Biochemist: The target is xanthine phosphoribosyltransferase from Agathobacter rectalis, with this sequence: MKELQDRILKDGQVIGTNILKVNKFINHQVDPVLMEHIGEDFANHFADKGITKVVTIESSGIAPALMAAAKMNVPLVILKKQPSKTLHNDLYQTQVTSFTTEKSYELTLSRDVISEDDNILLIDDFMADGEAATGAIRLLRMAHATVAGIGILIEKSFQPGRRKINEQGYEVYSLARIKYMDEYQIDFIEEN

The starting binder is this nanobody: QVQLQESGGGLVQAGGSLRLSCTTSGFTDSIKVSSWFRQAPGEEREFVGAISGSGSSTDYADSVKGRFTISRDNAKNTFYLQMNSLKTEDTAVYYCAAVERFIYSRYDPKEYAYWGQGTQVTVSS

Computed backbone of the complex, before any changes:
Amino acid sequence: MKELQDRILKDGQVIGTNILKVNKFINHQVDPVLMEHIGEDFANHFADKGITKVVTIESSGIAPALMAAAKMNVPLVILKKQPSKTLHNDLYQTQVTSFTTEKSYELTLSRDVISEDDNILLIDDFMADGEAATGAIRLLRMAHATVAGIGILIEKSFQPGRRKINEQGYEVYSLARIKYMDEYQIDFIEEN
Amino acid sequence: QVQLQESGGGLVQAGGSLRLSCTTSGFTDSIKVSSWFRQAPGEEREFVGAISGSGSSTDYADSVKGRFTISRDNAKNTFYLQMNSLKTEDTAVYYCAAVERFIYSRYDPKEYAYWGQGTQVTVSS
């Protein structure tokens, strides 16, 4: 998505070669027109997949995922994070370990908002090592729901996330795929 | 609009030192990359070095690495080229350049939106 790439080049901030901050338009201040266009892009790409619900992970994935859900006329389901490994009868739960921080959290899905009849579009703001997306897929498999597609705003393609998800049998559609970045330049992969 | 002005050029003997300044004015908070280029008579503009908008990252052409240092003073909206151990082949017009976005190559003059008018550096033997 050219608009998102251009916005990253203008308003993004790179720290070293591994950190992209998008504070001004995605995750601290949200550009609602950009989020609407992102949602339309995902909705158009997945239009023929019979999507029944959009699923995202709190917090920064919510805005673009809501816009996609609105365009597709389906509910948005939000996966919640919790710091402790406490078992809950009304939740599906899995542990996710962040590669960057080496910290673990529980990712949760309410049992009453998902069923085996659901075809899921999973949307998230970033994909790097793929651990968050893998955790989300595990939860959806516990619910016996179908993961029909995965939409990512910004993919760090120099990390293994796409490959890990492809090896699980899922297609990844990314709006901005970063091949390389440093404090001077960002190189994109043009294929989604 | 961003405007750039070089200063500090002049005549210096080989082995000497010179410091160039590039003062930026206008809307400078958005500068992502600042660079120095040089052009000898009859030649193309040549990359000398770059500094990131934060000042935390620098890069240099091989021909000047270890002799030239780029620095930045964001409070003064100025970045500098400290040139040490000057050689006659360093004789050129030196230009400062800047851009308010991430770029595809810091070595390519076409990536830069704003340019100074240039300052002459002459190194005598």

Structural biologist: All structures here are predicted, and the outcomes are scored from them rather than measured.

Biochemist: Numbering sequentially along each chain, what does p.Arg106Phe in the binder's CDR3 do?

Structural biologist: The variant is inferior to the starting design by the score. Arg106 forms a salt bridge with target Asp182, rests against Tyr184 and hydrogen-bonds to Gln185. Phenylalanine's side chain can supply neither polar contact, which may explain the drop, but the variant has no reliable predicted placement.

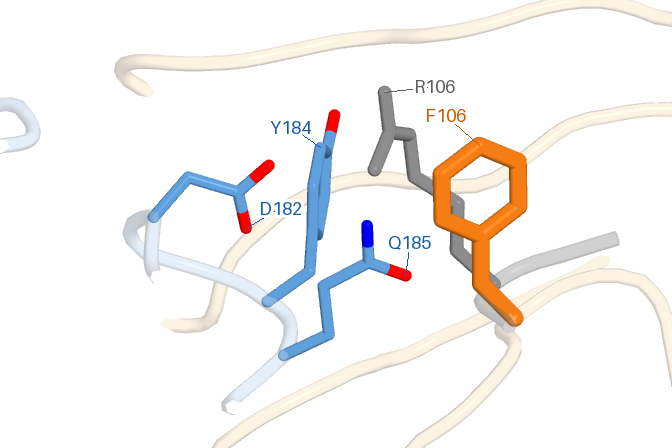
Binder p.Arg106Phe is shown with the old side chain gray, the new one orange, and target Asp182, Tyr184 and Gln185 blue. These views use one predicted model apiece and draw its polar contacts as dashes; the discussion ignores those that don't recur across predictions.

Biochemist: And p.Ile103Val, in the same loop?

Structural biologist: Superior by the score, it becomes the running best. Both residues make backbone hydrogen bonds to the backbone of target Tyr184 and Ile186, and valine also nestles against Gln185. The shorter branched side chain may fit better beside this target strand.

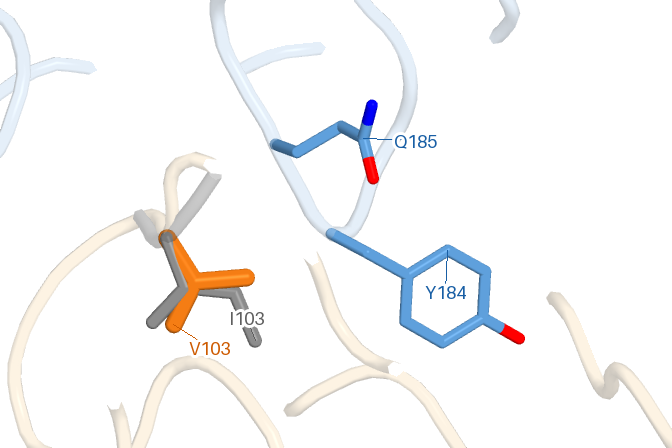
Binder p.Ile103Val appears with target Tyr184 and Gln185.

Biochemist: How does p.Arg101Tyr in CDR3 fare?

Structural biologist: By the score, it is far inferior to the running best. Arg101 only grazes Leu9 and Lys10 on a target helix, and the tyrosine variant cannot be placed with confidence. Such light contacts do not explain so large a drop.

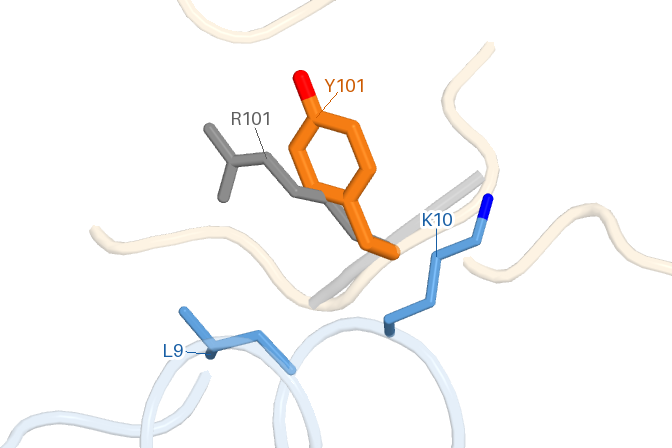
Target Leu9 and Lys10 accompany binder p.Arg101Tyr.

Biochemist: What about p.Ser56Asp in CDR2?

Structural biologist: The score is about level, so serine stays. Its hydrogen bond to target Glu183 disappears, and aspartate finds no lasting contact. That bond seems to contribute little on its own.

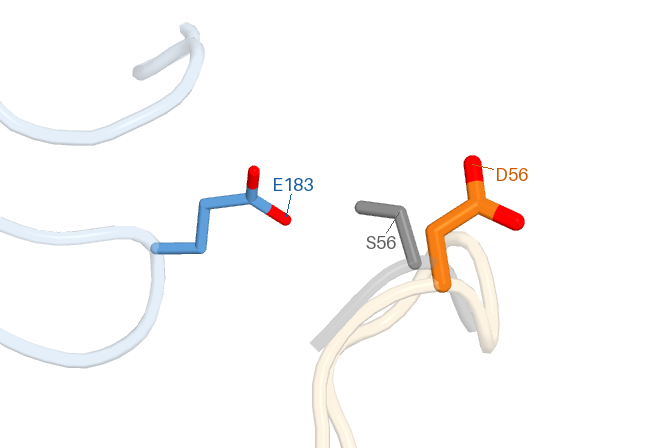
Binder p.Ser56Asp is drawn with target Glu183.

Biochemist: And p.Ser56Asn at that position?

Structural biologist: It is comparable by the score and is not kept. Asparagine merely brushes target Glu183 where serine hydrogen-bonds, and binder Val103 loses its packing against target Gln185. Neither contact appears decisive.

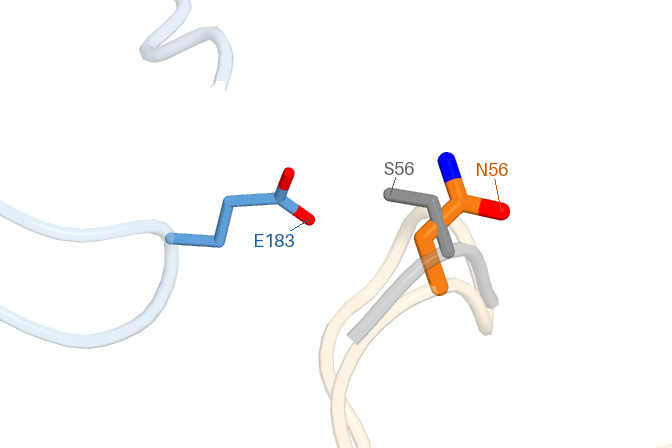
Binder p.Ser56Asn appears with target Glu183.

Biochemist: What happens with p.Arg106Leu in CDR3?

Structural biologist: This variant is far inferior by the score. Its placement is uncertain, but leucine can reproduce neither arginine's salt bridge to target Asp182 nor its side-chain hydrogen bond to Gln185. As with phenylalanine, hydrophobic bulk seems a poor replacement.

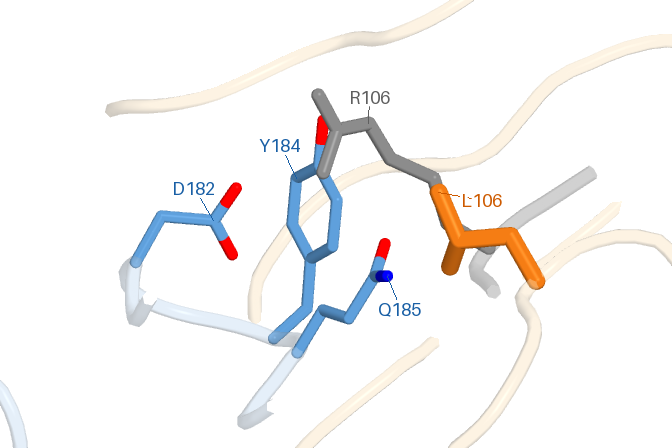
Binder p.Arg106Leu is shown with target Asp182, Tyr184 and Gln185.

Biochemist: How about p.Arg101Trp in that loop?

Structural biologist: The score marks it as far inferior. Arginine's faint contacts with target Leu9 and Lys10 give way to a complex with no dependable geometry. Both aromatic replacements fare badly, suggesting that arginine's charge or flexibility matters, though the contacts cannot show how.

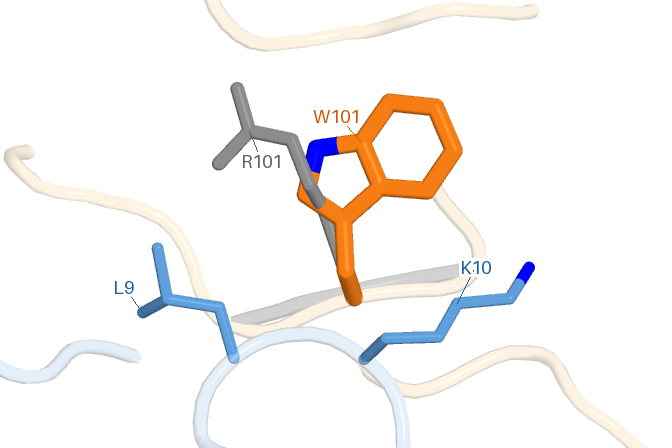
Binder p.Arg101Trp is drawn with target Leu9 and Lys10.

Biochemist: What does p.Ser54Ala do in CDR2?

Structural biologist: It leaves the score essentially unchanged, and the running best stands. Serine only skims target Glu183, while alanine has no consistent contact. The hydroxyl looks dispensable in this design.

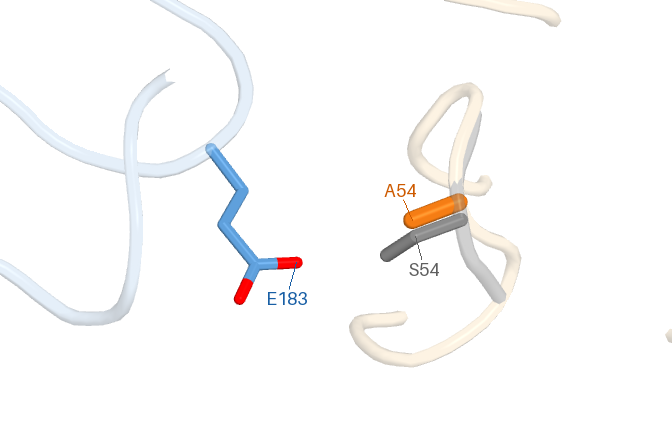
Target Glu183 accompanies binder p.Ser54Ala.

Biochemist: And p.Val103Arg in CDR3?

Structural biologist: That is inferior by the score, so valine remains. Valine pairs its backbone with target Tyr184 and Ile186 and leans on Gln185, whereas arginine yields no trustworthy arrangement. A long, charged side chain may be hard to accommodate where the backbones approach so closely.

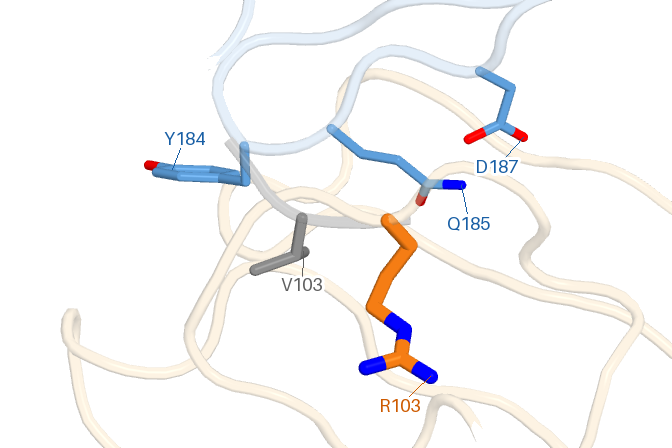
Binder p.Val103Arg appears with target Tyr184, Gln185 and Asp187.

Biochemist: What about its neighbour, with p.Phe102Leu?

Structural biologist: It is far superior by the score and joins Val103 in the running best. Phenylalanine spreads across target Leu9, Gly12 to Val14, and Glu183 to Ile186. Leucine keeps the backbone-to-backbone hydrogen bond with Leu9 but confines its packing to Leu9, Tyr184 and Ile186. Binder Tyr104 also gains hydrogen bonds to target Lys2 and Asp6. Leucine may suit this hydrophobic patch better and let the loop settle, even though it touches less of the target.

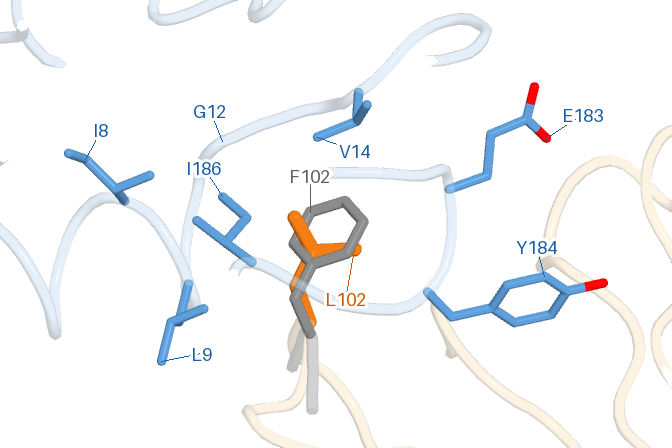
Binder p.Phe102Leu is shown with target residues including Leu9, Tyr184 and Ile186.

Biochemist: How does p.Ser105Gly in CDR3 compare?

Structural biologist: By the score it is inferior. Both residues make only glancing contact with target Gln185, so the contacts offer no explanation. Glycine might make the loop too flexible.

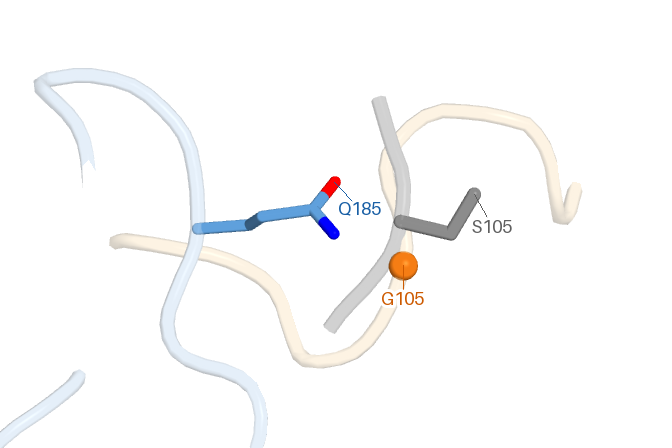
Binder p.Ser105Gly is drawn with target Gln185.

Biochemist: And p.Arg106Gln, one position along?

Structural biologist: This substitution is far inferior by the score. Glutamine retains a hydrogen bond to target Gln185, but loses the backbone hydrogen bond to it, the packing against Tyr184 and the salt bridge to Asp182. Every replacement tried here removes the positive charge and scores lower, which points to the salt bridge, although arginine's reach may matter too.

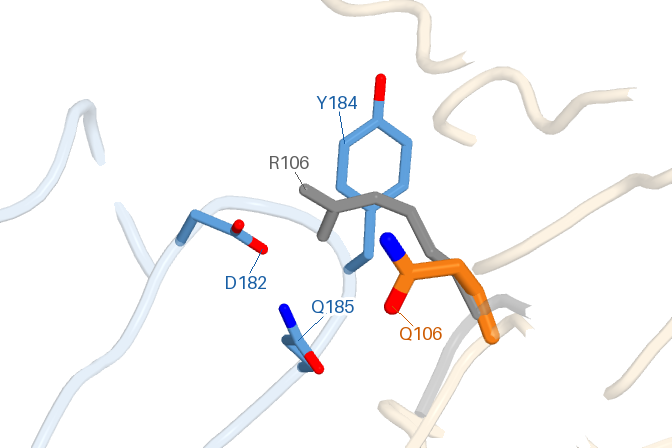
Target Asp182, Tyr184 and Gln185 accompany binder p.Arg106Gln.

Biochemist: What comes of p.Ser57Asn in CDR2?

Structural biologist: It roughly ties with the running best and is not carried forward. Asparagine preserves serine's packing and backbone hydrogen bond with target Tyr184. The side-chain hydrogen bond to that tyrosine goes, apparently at little cost.

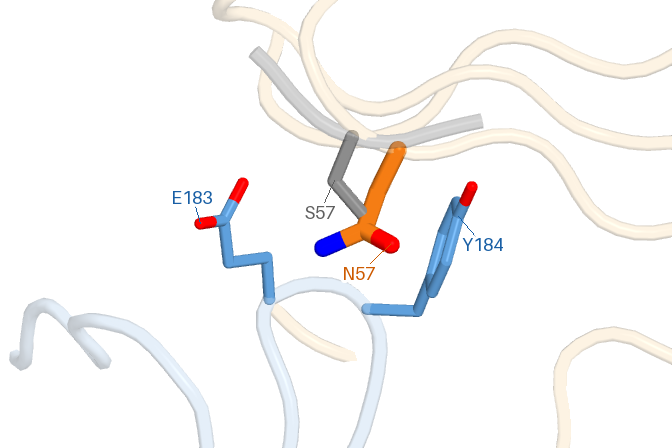
Binder p.Ser57Asn appears with target Glu183 and Tyr184.

Biochemist: And p.Ser52Phe, also in CDR2?

Structural biologist: The result is far inferior by the score. Either residue lies against target Tyr184, but phenylalanine loses the hydrogen bond to Glu183, and binder Ser56 loses its own as well. Since the Ser56 bond seems expendable, the likelier causes are the missing Ser52 hydroxyl or crowding by the ring.

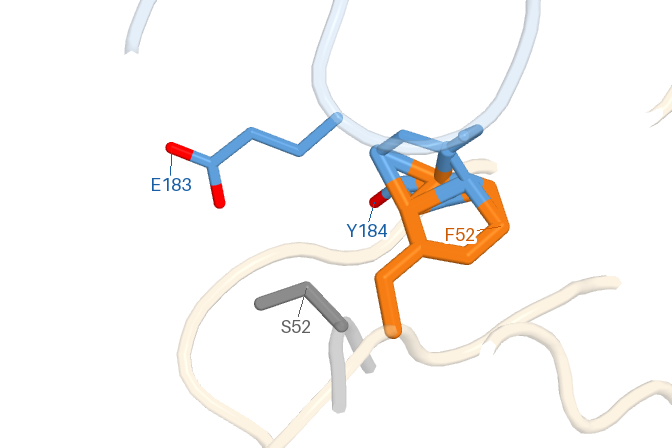
Binder p.Ser52Phe is shown with target Glu183 and Tyr184.

Biochemist: What does p.Val33Ile do in CDR1?

Structural biologist: It is superior by the score and enters the running best. Like valine, isoleucine sits against target Tyr184. Binder Ala50 and Ser52 gain backbone hydrogen bonds to that tyrosine, and binder Arg101 settles against target Leu9, while binder Val103 gives up its packing against target Gln185. The extra carbon plausibly seats the tyrosine more snugly.

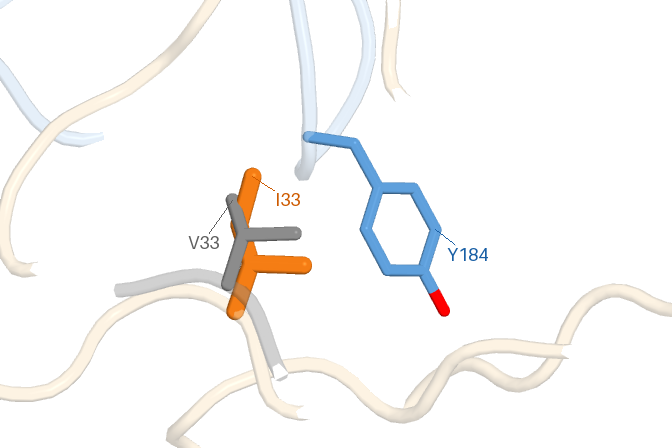
Binder p.Val33Ile is drawn with target Tyr184.

Biochemist: How about p.Ser105Asn in CDR3?

Structural biologist: The score hardly moves, so serine is retained. Asparagine, like serine, scarcely reaches target Gln185. Given the result with glycine, this position may matter more for loop shape than for contact.

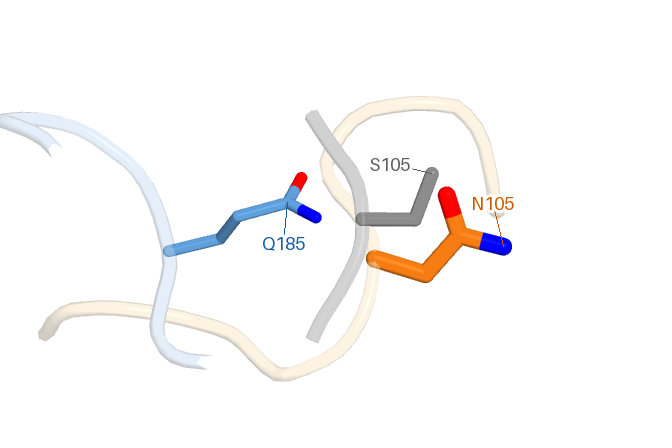
Target Gln185 accompanies binder p.Ser105Asn.

Biochemist: What happens with p.Ile33Thr in CDR1?

Structural biologist: By the score, the variant is far inferior. Threonine still meets target Tyr184 and adds a hydrogen bond to its backbone, and binder Val103 regains its packing against target Gln185. However, binder Lys32 loses its hydrogen bond to the backbone of target Gly12, and binder Arg101 its packing against target Leu9. A new polar bond apparently cannot make up for less hydrophobic bulk and those losses.

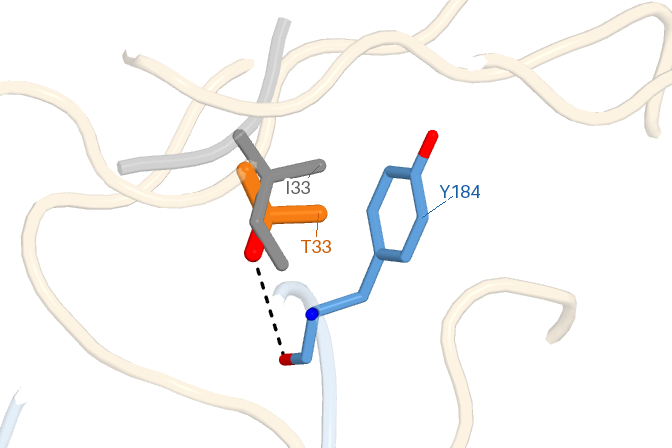
Binder p.Ile33Thr appears with target Tyr184.

Biochemist: And p.Ala50Leu in CDR2?

Structural biologist: It is inferior by the score, and alanine stays. Leucine still presses against target Tyr184 but lacks alanine's backbone hydrogen bond to it. Binder Ser52 loses its backbone hydrogen bond to that tyrosine too, and binder Ser57 trades packing there for a hydrogen bond to target Glu183. The larger side chain probably nudges the tyrosine out of place.

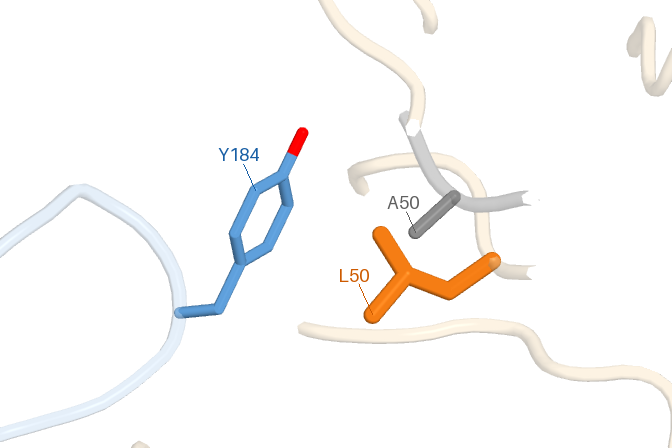
Binder p.Ala50Leu is shown with target Tyr184.

Biochemist: Which design is best overall?

Structural biologist: The one carrying p.Val33Ile, p.Phe102Leu and p.Ile103Val. It is far superior to the start by the score, and its interface is predicted with moderate confidence. Its sequence is: QVQLQESGGGLVQAGGSLRLSCTTSGFTDSIKISSWFRQAPGEEREFVGAISGSGSSTDYADSVKGRFTISRDNAKNTFYLQMNSLKTEDTAVYYCAAVERLVYSRYDPKEYAYWGQGTQVTVSS

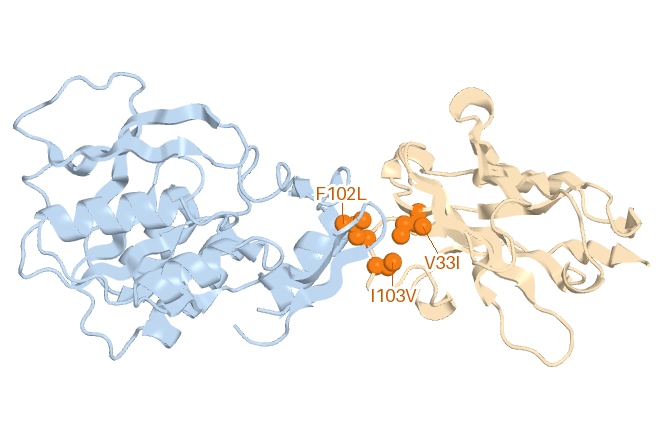
The whole final complex shows the target pale blue, the binder pale orange, and the side chains that differ from the start as orange spheres.

Biochemist: So what does this target want from a binder?

Structural biologist: The predictions favor a close fit around target Tyr184, with hydrophobic isoleucine at binder position 33, small alanine at 50, and serine at 52 to hydrogen-bond with target Glu183. In CDR3, they favor leucine at 102 against target Leu9, Tyr184 and Ile186, and compact valine at 103, where the backbones pair. Arginine is preferred at 106, opposite target Asp182, and for less clear reasons at 101.

Binder positions 54, 56 and 57 tolerate the modest substitutions tried, and 105 accepts asparagine. The predictions argue against bulk at 50 or 52, threonine at 33, aromatics at 101, arginine at 103, glycine at 105 and uncharged replacements at 106.